Q: The target is an ArsR/SmtB family transcription factor from Vibrio.

Target sequence: MNLKIKPELDYVFMALNDETRRAIVHQLAKGECAVKDFDLPNPLSKSAVTKHLKILERAGLLRRNIVGREHICSLNREPIVAINQWLSIFEPSWDDSEEALTAYMDMQLQEN

Starting binder sequence: SEESEEEVEKLFRYTDAINAVREAIRLYKERGGSEEDAIEILLNAASDPEAREHLKILIEFAQ

Every gain, loss or tie described here, like every structure, is computed rather than measured.

Is the binder variant H54F+F61Y predicted to bind more tightly or more loosely than the starting design?

A: Neither; the prediction is about level, so the start stays. In helix 3, F54 still lies against the target's F90 and W94 but lacks histidine's hydrogen bond to S97. Y61 keeps its neighbors and adds the target's D10 and W86, without net benefit.

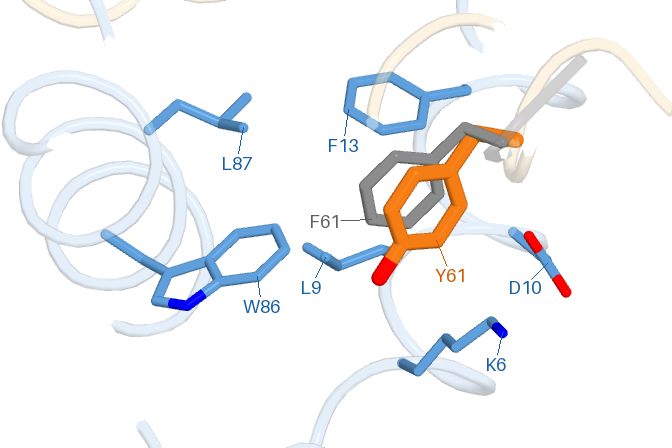
F61Y beside target K6, L9, D10, F13 and W86, with old side chains gray, new ones orange and target residues blue. Only one of the repeated predictions is pictured each time, with dashes for its possible hydrogen bonds; the text counts only contacts that most of the models share.

Q: Is V8I+F12W+A45L expected to bind worse?

A: Yes, worse, so it is dropped. In helix 1, V8 rests on the target's V25 and A29, and F12 on L16, R22, V25 and H26; A45 in helix 2 has no stable partner. Larger side chains may crowd this surface, but the variant cannot be placed reliably.

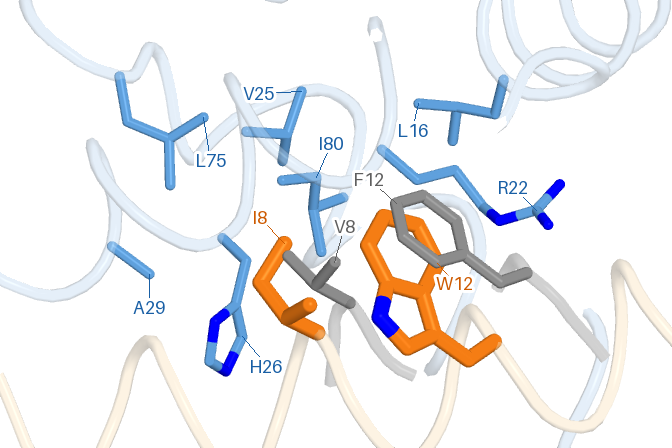
F12W and V8I near target L16, R22, V25, H26 and A29.

Q: I can only keep predicted improvements. Does R13M+T15R qualify?

A: It doesn't; predicted binding falls sharply. In helix 1, R13 lies on the target's W94, and T15 on L16 and R22. A long, positive side chain beside R22 could clash or repel, though without a trustworthy pose neither replacement can be singled out.

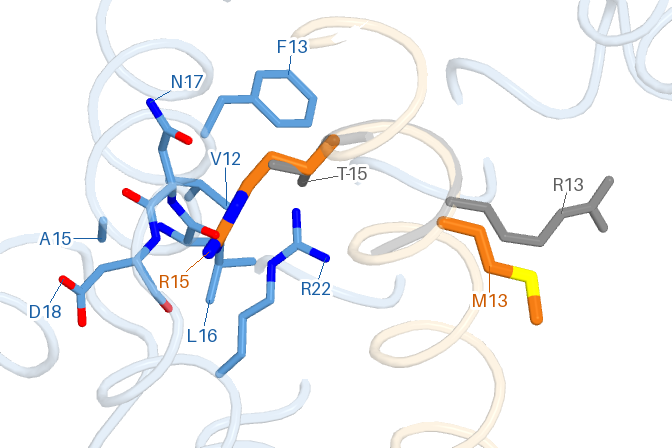
T15R and R13M overlaid on the earlier pose, near target F13, L16, N17 and R22.

Q: Would L11Q+H54D bind more weakly or more strongly?

A: Much more weakly, by prediction, with no dependable pose. L11 in helix 1 occupies a greasy patch formed by the target's V12, F13, L16, I80 and I83, while H54 meets F90 and W94. Burying an amide and a charge there is probably costly.

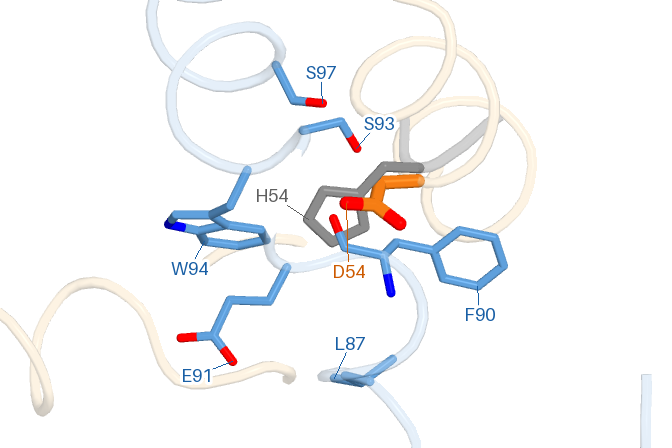
H54D overlaid on the earlier pose, near target F90, W94 and S97.

Q: Will the target be bound less tightly after R31T?

A: No, about equally in the model, so R31 stays. This helix 1 arginine reaches the target's Q108, whereas the shorter threonine finds no lasting partner. That contact appears dispensable.

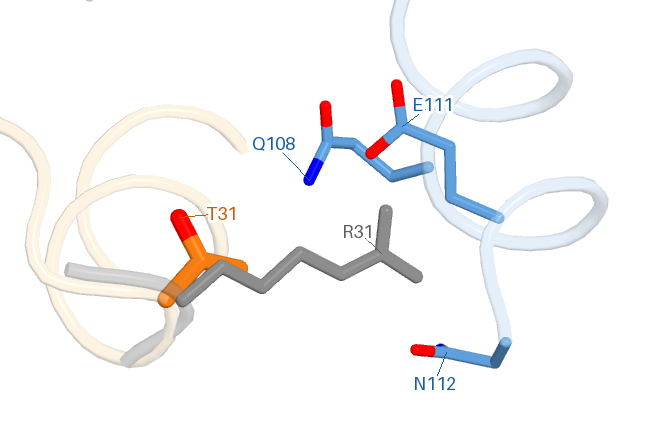
R31T near target Q108, E111 and N112.

Q: Does A17D+V21Q+Y28F tighten or loosen predicted binding?

A: It loosens it greatly and is discarded. Along helix 1, A17 sits against the target's W94, V21 grazes L101, and Y28 has no steady partner. Polar groups may suit those nonpolar neighbors poorly, but the new pose is too uncertain to tell.

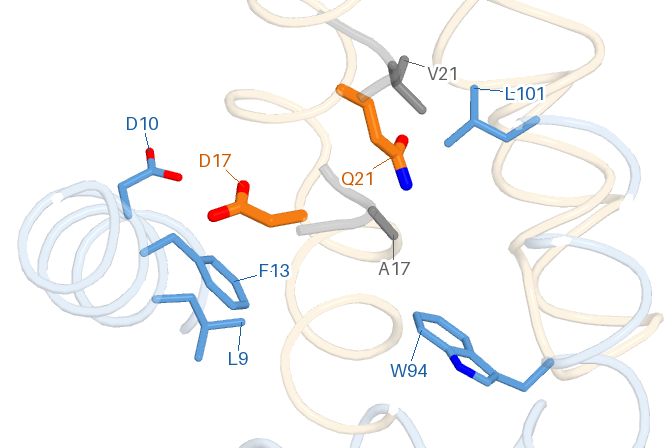
A17D and V21Q overlaid on the earlier pose, near target F13, W94 and L101.

Q: Is T15V going to bind worse?

A: No, better, according to the prediction, and it becomes the best design so far. Threonine touches the target's L16 and R22; valine touches F13 and L16. Exchanging a hydroxyl for a methyl at nearly constant size plausibly suits that hydrophobic pair. The binder's H54 also gains a hydrogen bond to the backbone of target F90.

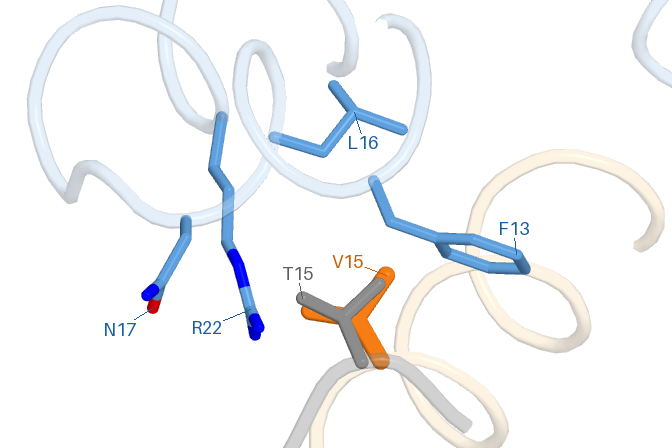
T15V beside target F13, L16, N17 and R22.

Q: Does adding E7M qualify as an improvement?

A: It doesn't; predicted binding is flat, so it is left out. E7 in helix 1 forms a salt bridge with the target's R77. Methionine instead lies along R77, I80 and V81, keeping the backbone hydrogen bond to N84. The new packing may just offset the lost charge pairing.

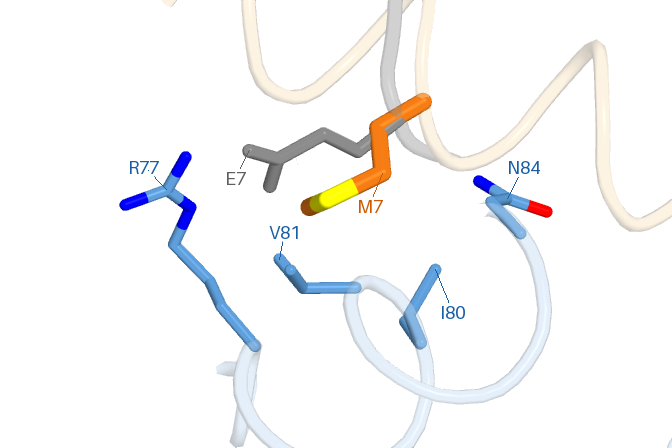
E7M beside target R77, I80, V81 and N84.

Q: Would V15I+A24Y+A38S be weaker or stronger than the best design so far?

A: Probably neither; the estimates are roughly equal, and nothing is kept. I15 retains the target's F13 and L16 and adds R22. Y24 in helix 1 reaches M105, Q108 and L109, while S38 in helix 2 loses alanine's faint touch on M105. The wider contact brings no evident reward.

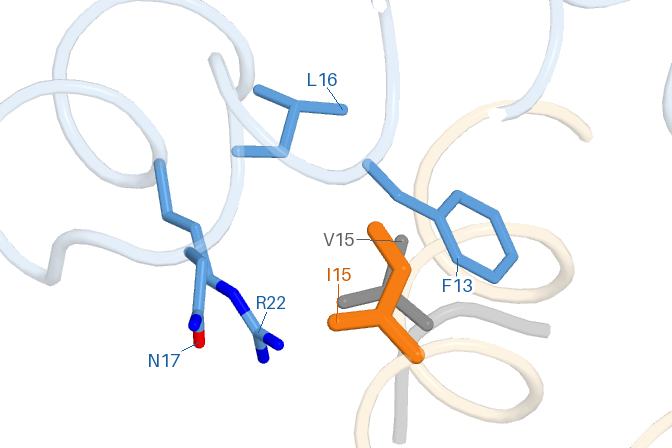
V15I beside target F13, L16, N17 and R22.

Q: Will the target be bound less tightly after E9S+L11F?

A: Yes, less tightly in the model, so both are dropped. S9 in helix 1 loses glutamate's hydrogen bond to the target's H26. F11 keeps L16, I80 and I83 and adds V12, but its ring may fit less comfortably than leucine. Either change could be responsible.

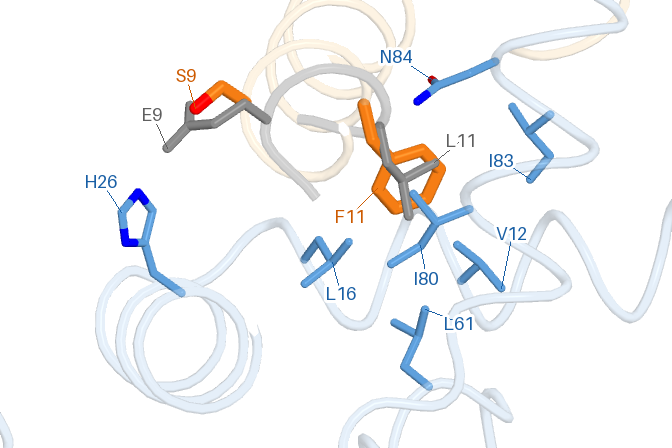
L11F and E9S near target V12, L16, H26, I80 and I83.

Q: Does E23H+L27M+Y28F bind more tightly or more loosely?

A: Neither, by prediction, so the best design so far stands. These helix 1 positions seem peripheral. Residue 23 has no stable partner either way, M27 only brushes the target's L109, and F28 keeps L109 while losing M105.

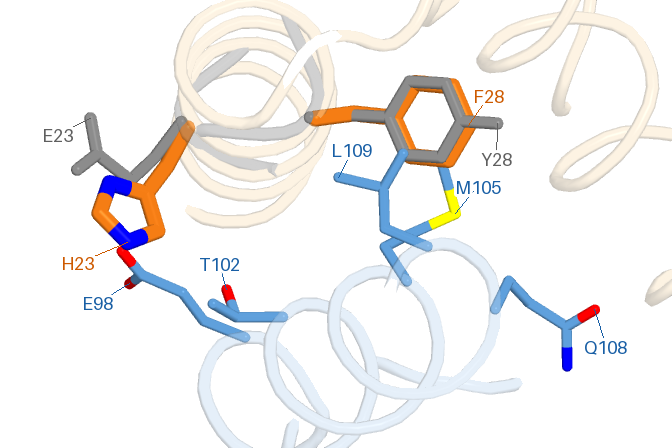
Y28F and E23H near target T102, M105 and L109.

Q: Is V8A+L42Y+F61Y expected to bind worse?

A: No, about equally, and it is set aside. A8 gives up valine's packing on the target's V25, H26 and A29, while Y42 in helix 2 adds L101 to M105. Y61 moves from L9, F13 and W86 to K6 and D10. The binder also shifts, obscuring the individual effects.

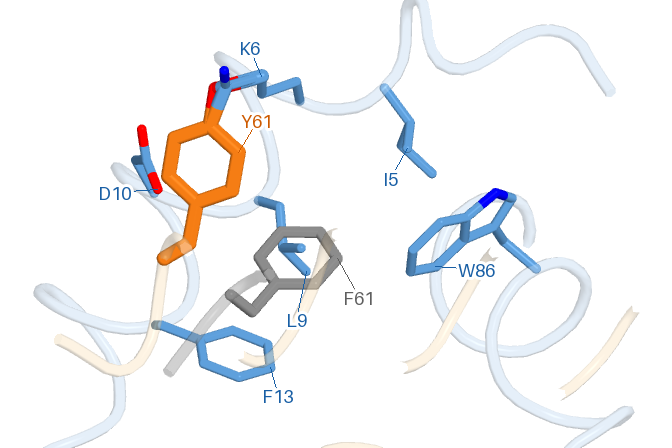
F61Y near target K6, L9, D10, F13 and W86.

Q: Does E3D+L11V+L27H make the cut?

A: It doesn't; computed binding is flat. In helix 1, D3 loses the salt bridge to the target's R77, and V11 keeps I80 and I83 but not L16. H27 gains contact with T102 and a hydrogen bond to D106, perhaps compensating.

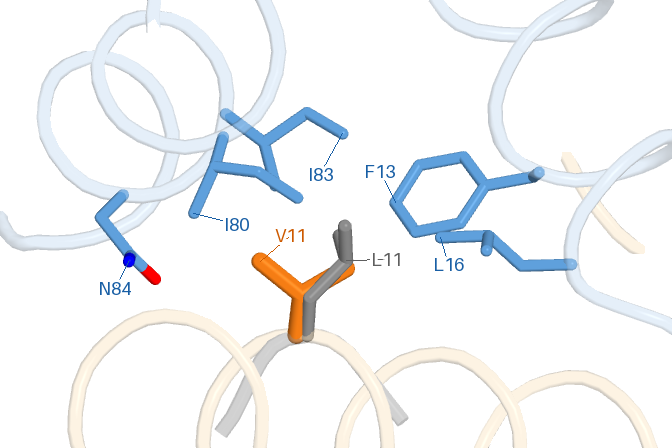
L11V near target L16, I80 and I83.

Q: Would E3L+E60R bind more weakly or more strongly?

A: More weakly, the model suggests, so it goes no further. L3 trades the salt bridge with target R77 for packing on R77 and I80. The binder's S1 and S4 also lose their hold on the target's A29, and S4 its hydrogen bond to R77, which may matter more. Residue 60 in helix 3 hardly meets the target either way.

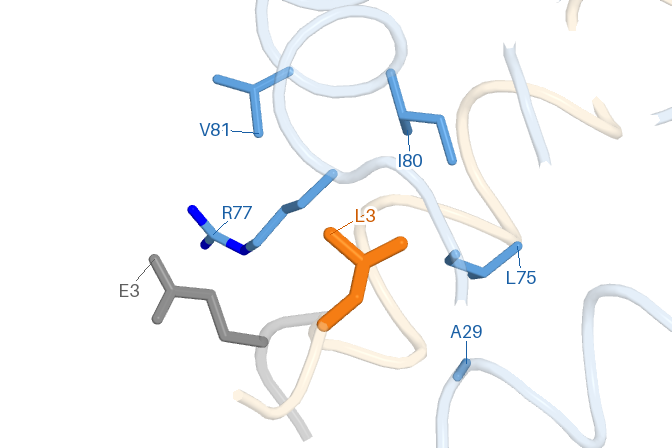
E3L near target A29, R77 and I80, with the old binder overlaid on the new pose.

Q: Will the target be bound less tightly after I57V?

A: No, the estimates are about equal, and I57 stays. Both side chains rest on the target's W86 and F90 from helix 3, so the extra carbon seems unimportant.

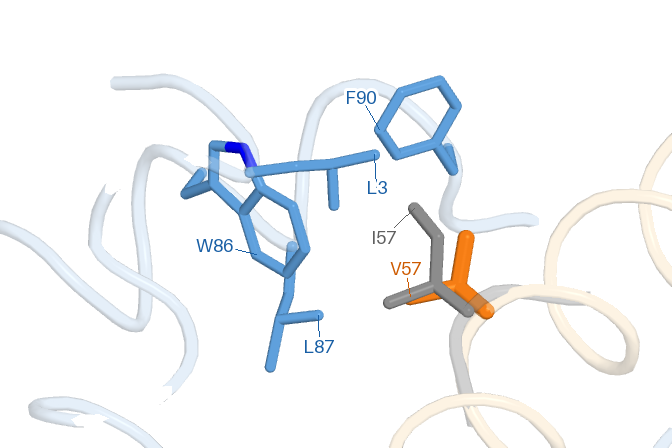
I57V beside target W86 and F90.

Q: Does I57E bind more tightly or more loosely?

A: Neither; predicted binding holds about level, and it isn't adopted. Glutamate leaves the target's W86 and F90 and merely skims M1. The contacts don't explain why losing that packing costs so little.

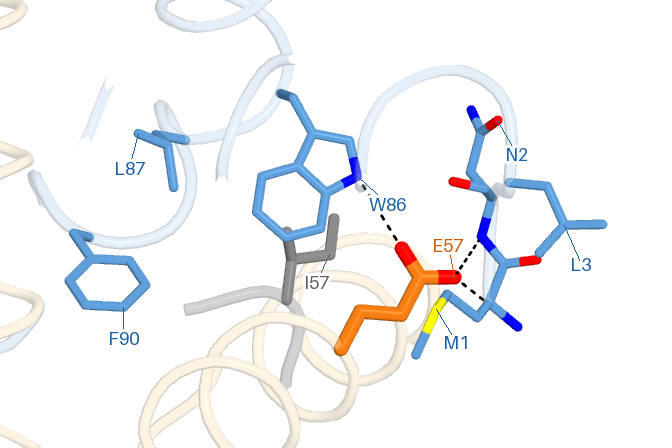
I57E near target M1, W86 and F90.

Q: Is E50L+H54F going to bind worse?

A: No, it is predicted to bind better, and both replacements join T15V. In helix 3, E50 scarcely reaches the target's F90, whereas leucine settles against F90 and S93. F54 exchanges histidine's hydrogen bond to the F90 backbone, and its contacts with E91 and P92, for W94 and S97, still touching F90. Nonpolar cover for these aromatics plausibly helps. H54F was level alongside F61Y, however, and neither replacement is isolated here.

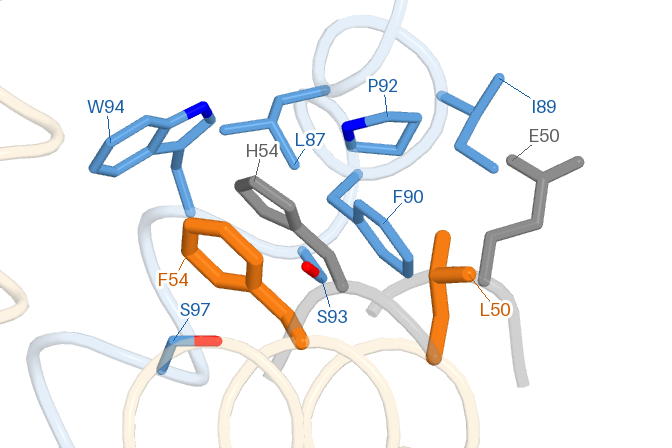
H54F and E50L beside target F90, S93, W94 and S97.

Q: Does S4D+E7M+Y14F qualify as an improvement?

A: It qualifies; predicted binding rises, and all three helix 1 replacements are kept. D4 turns serine's hydrogen bond with target R77 into a salt bridge and adds L75. M7 gives up its own bridge to R77 and lies on I80, V81 and N84. F14 keeps L87 and W94, exchanging N84 for F13 and W86. Since E7M alone was neutral, D4 may take over the charge pairing while M7 and F14 cover hydrophobic surface, but the credit cannot be divided.

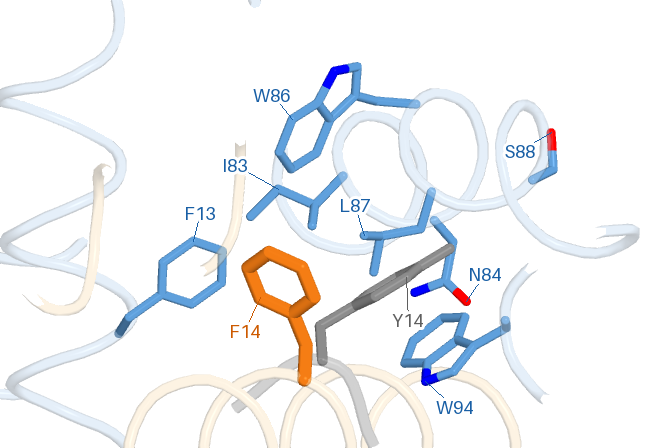
Y14F near target F13, N84, W86, L87 and W94.

Q: Which design is best overall?

A: The one carrying S4D+E7M+Y14F+T15V+E50L+H54F. It is predicted to bind far better than the start, with a confidently modelled interface.

Final sequence: SEEDEEMVEKLFRFVDAINAVREAIRLYKERGGSEEDAIEILLNAASDPLAREFLKILIEFAQ

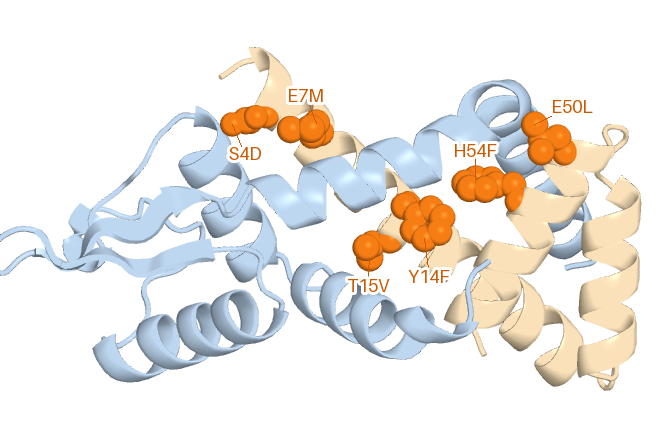
The final complex, with the target pale blue, the binder pale orange and side chains that differ from the start as orange spheres.

Q: What does this target want from a binder?

A: The predictions favor a nonpolar face on helix 1. That means V8 and F12 against the target's V25 and H26, a medium aliphatic residue at 11 against I80 and I83, an aromatic at 14 beside L87 and W94, and valine or isoleucine at 15 against F13 and L16. On helix 3, they favor L50 with F54 over the target's F90.

Around that core, the favored design pairs binder D4 with target R77, E9 with H26, D16 with R22, and K10 with E91. Binder positions 31 and 57 appear tolerant, and extra contacts from 24 and 27 show no clear benefit.

The predictions disfavor variants with polar or charged replacements at binder positions 11, 15, 17, 21 and 54, added bulk at 8, 11 and 12, or a loosened grip on the target's A29 and R77. Those warnings come from combined replacements, so they are less certain for any single position.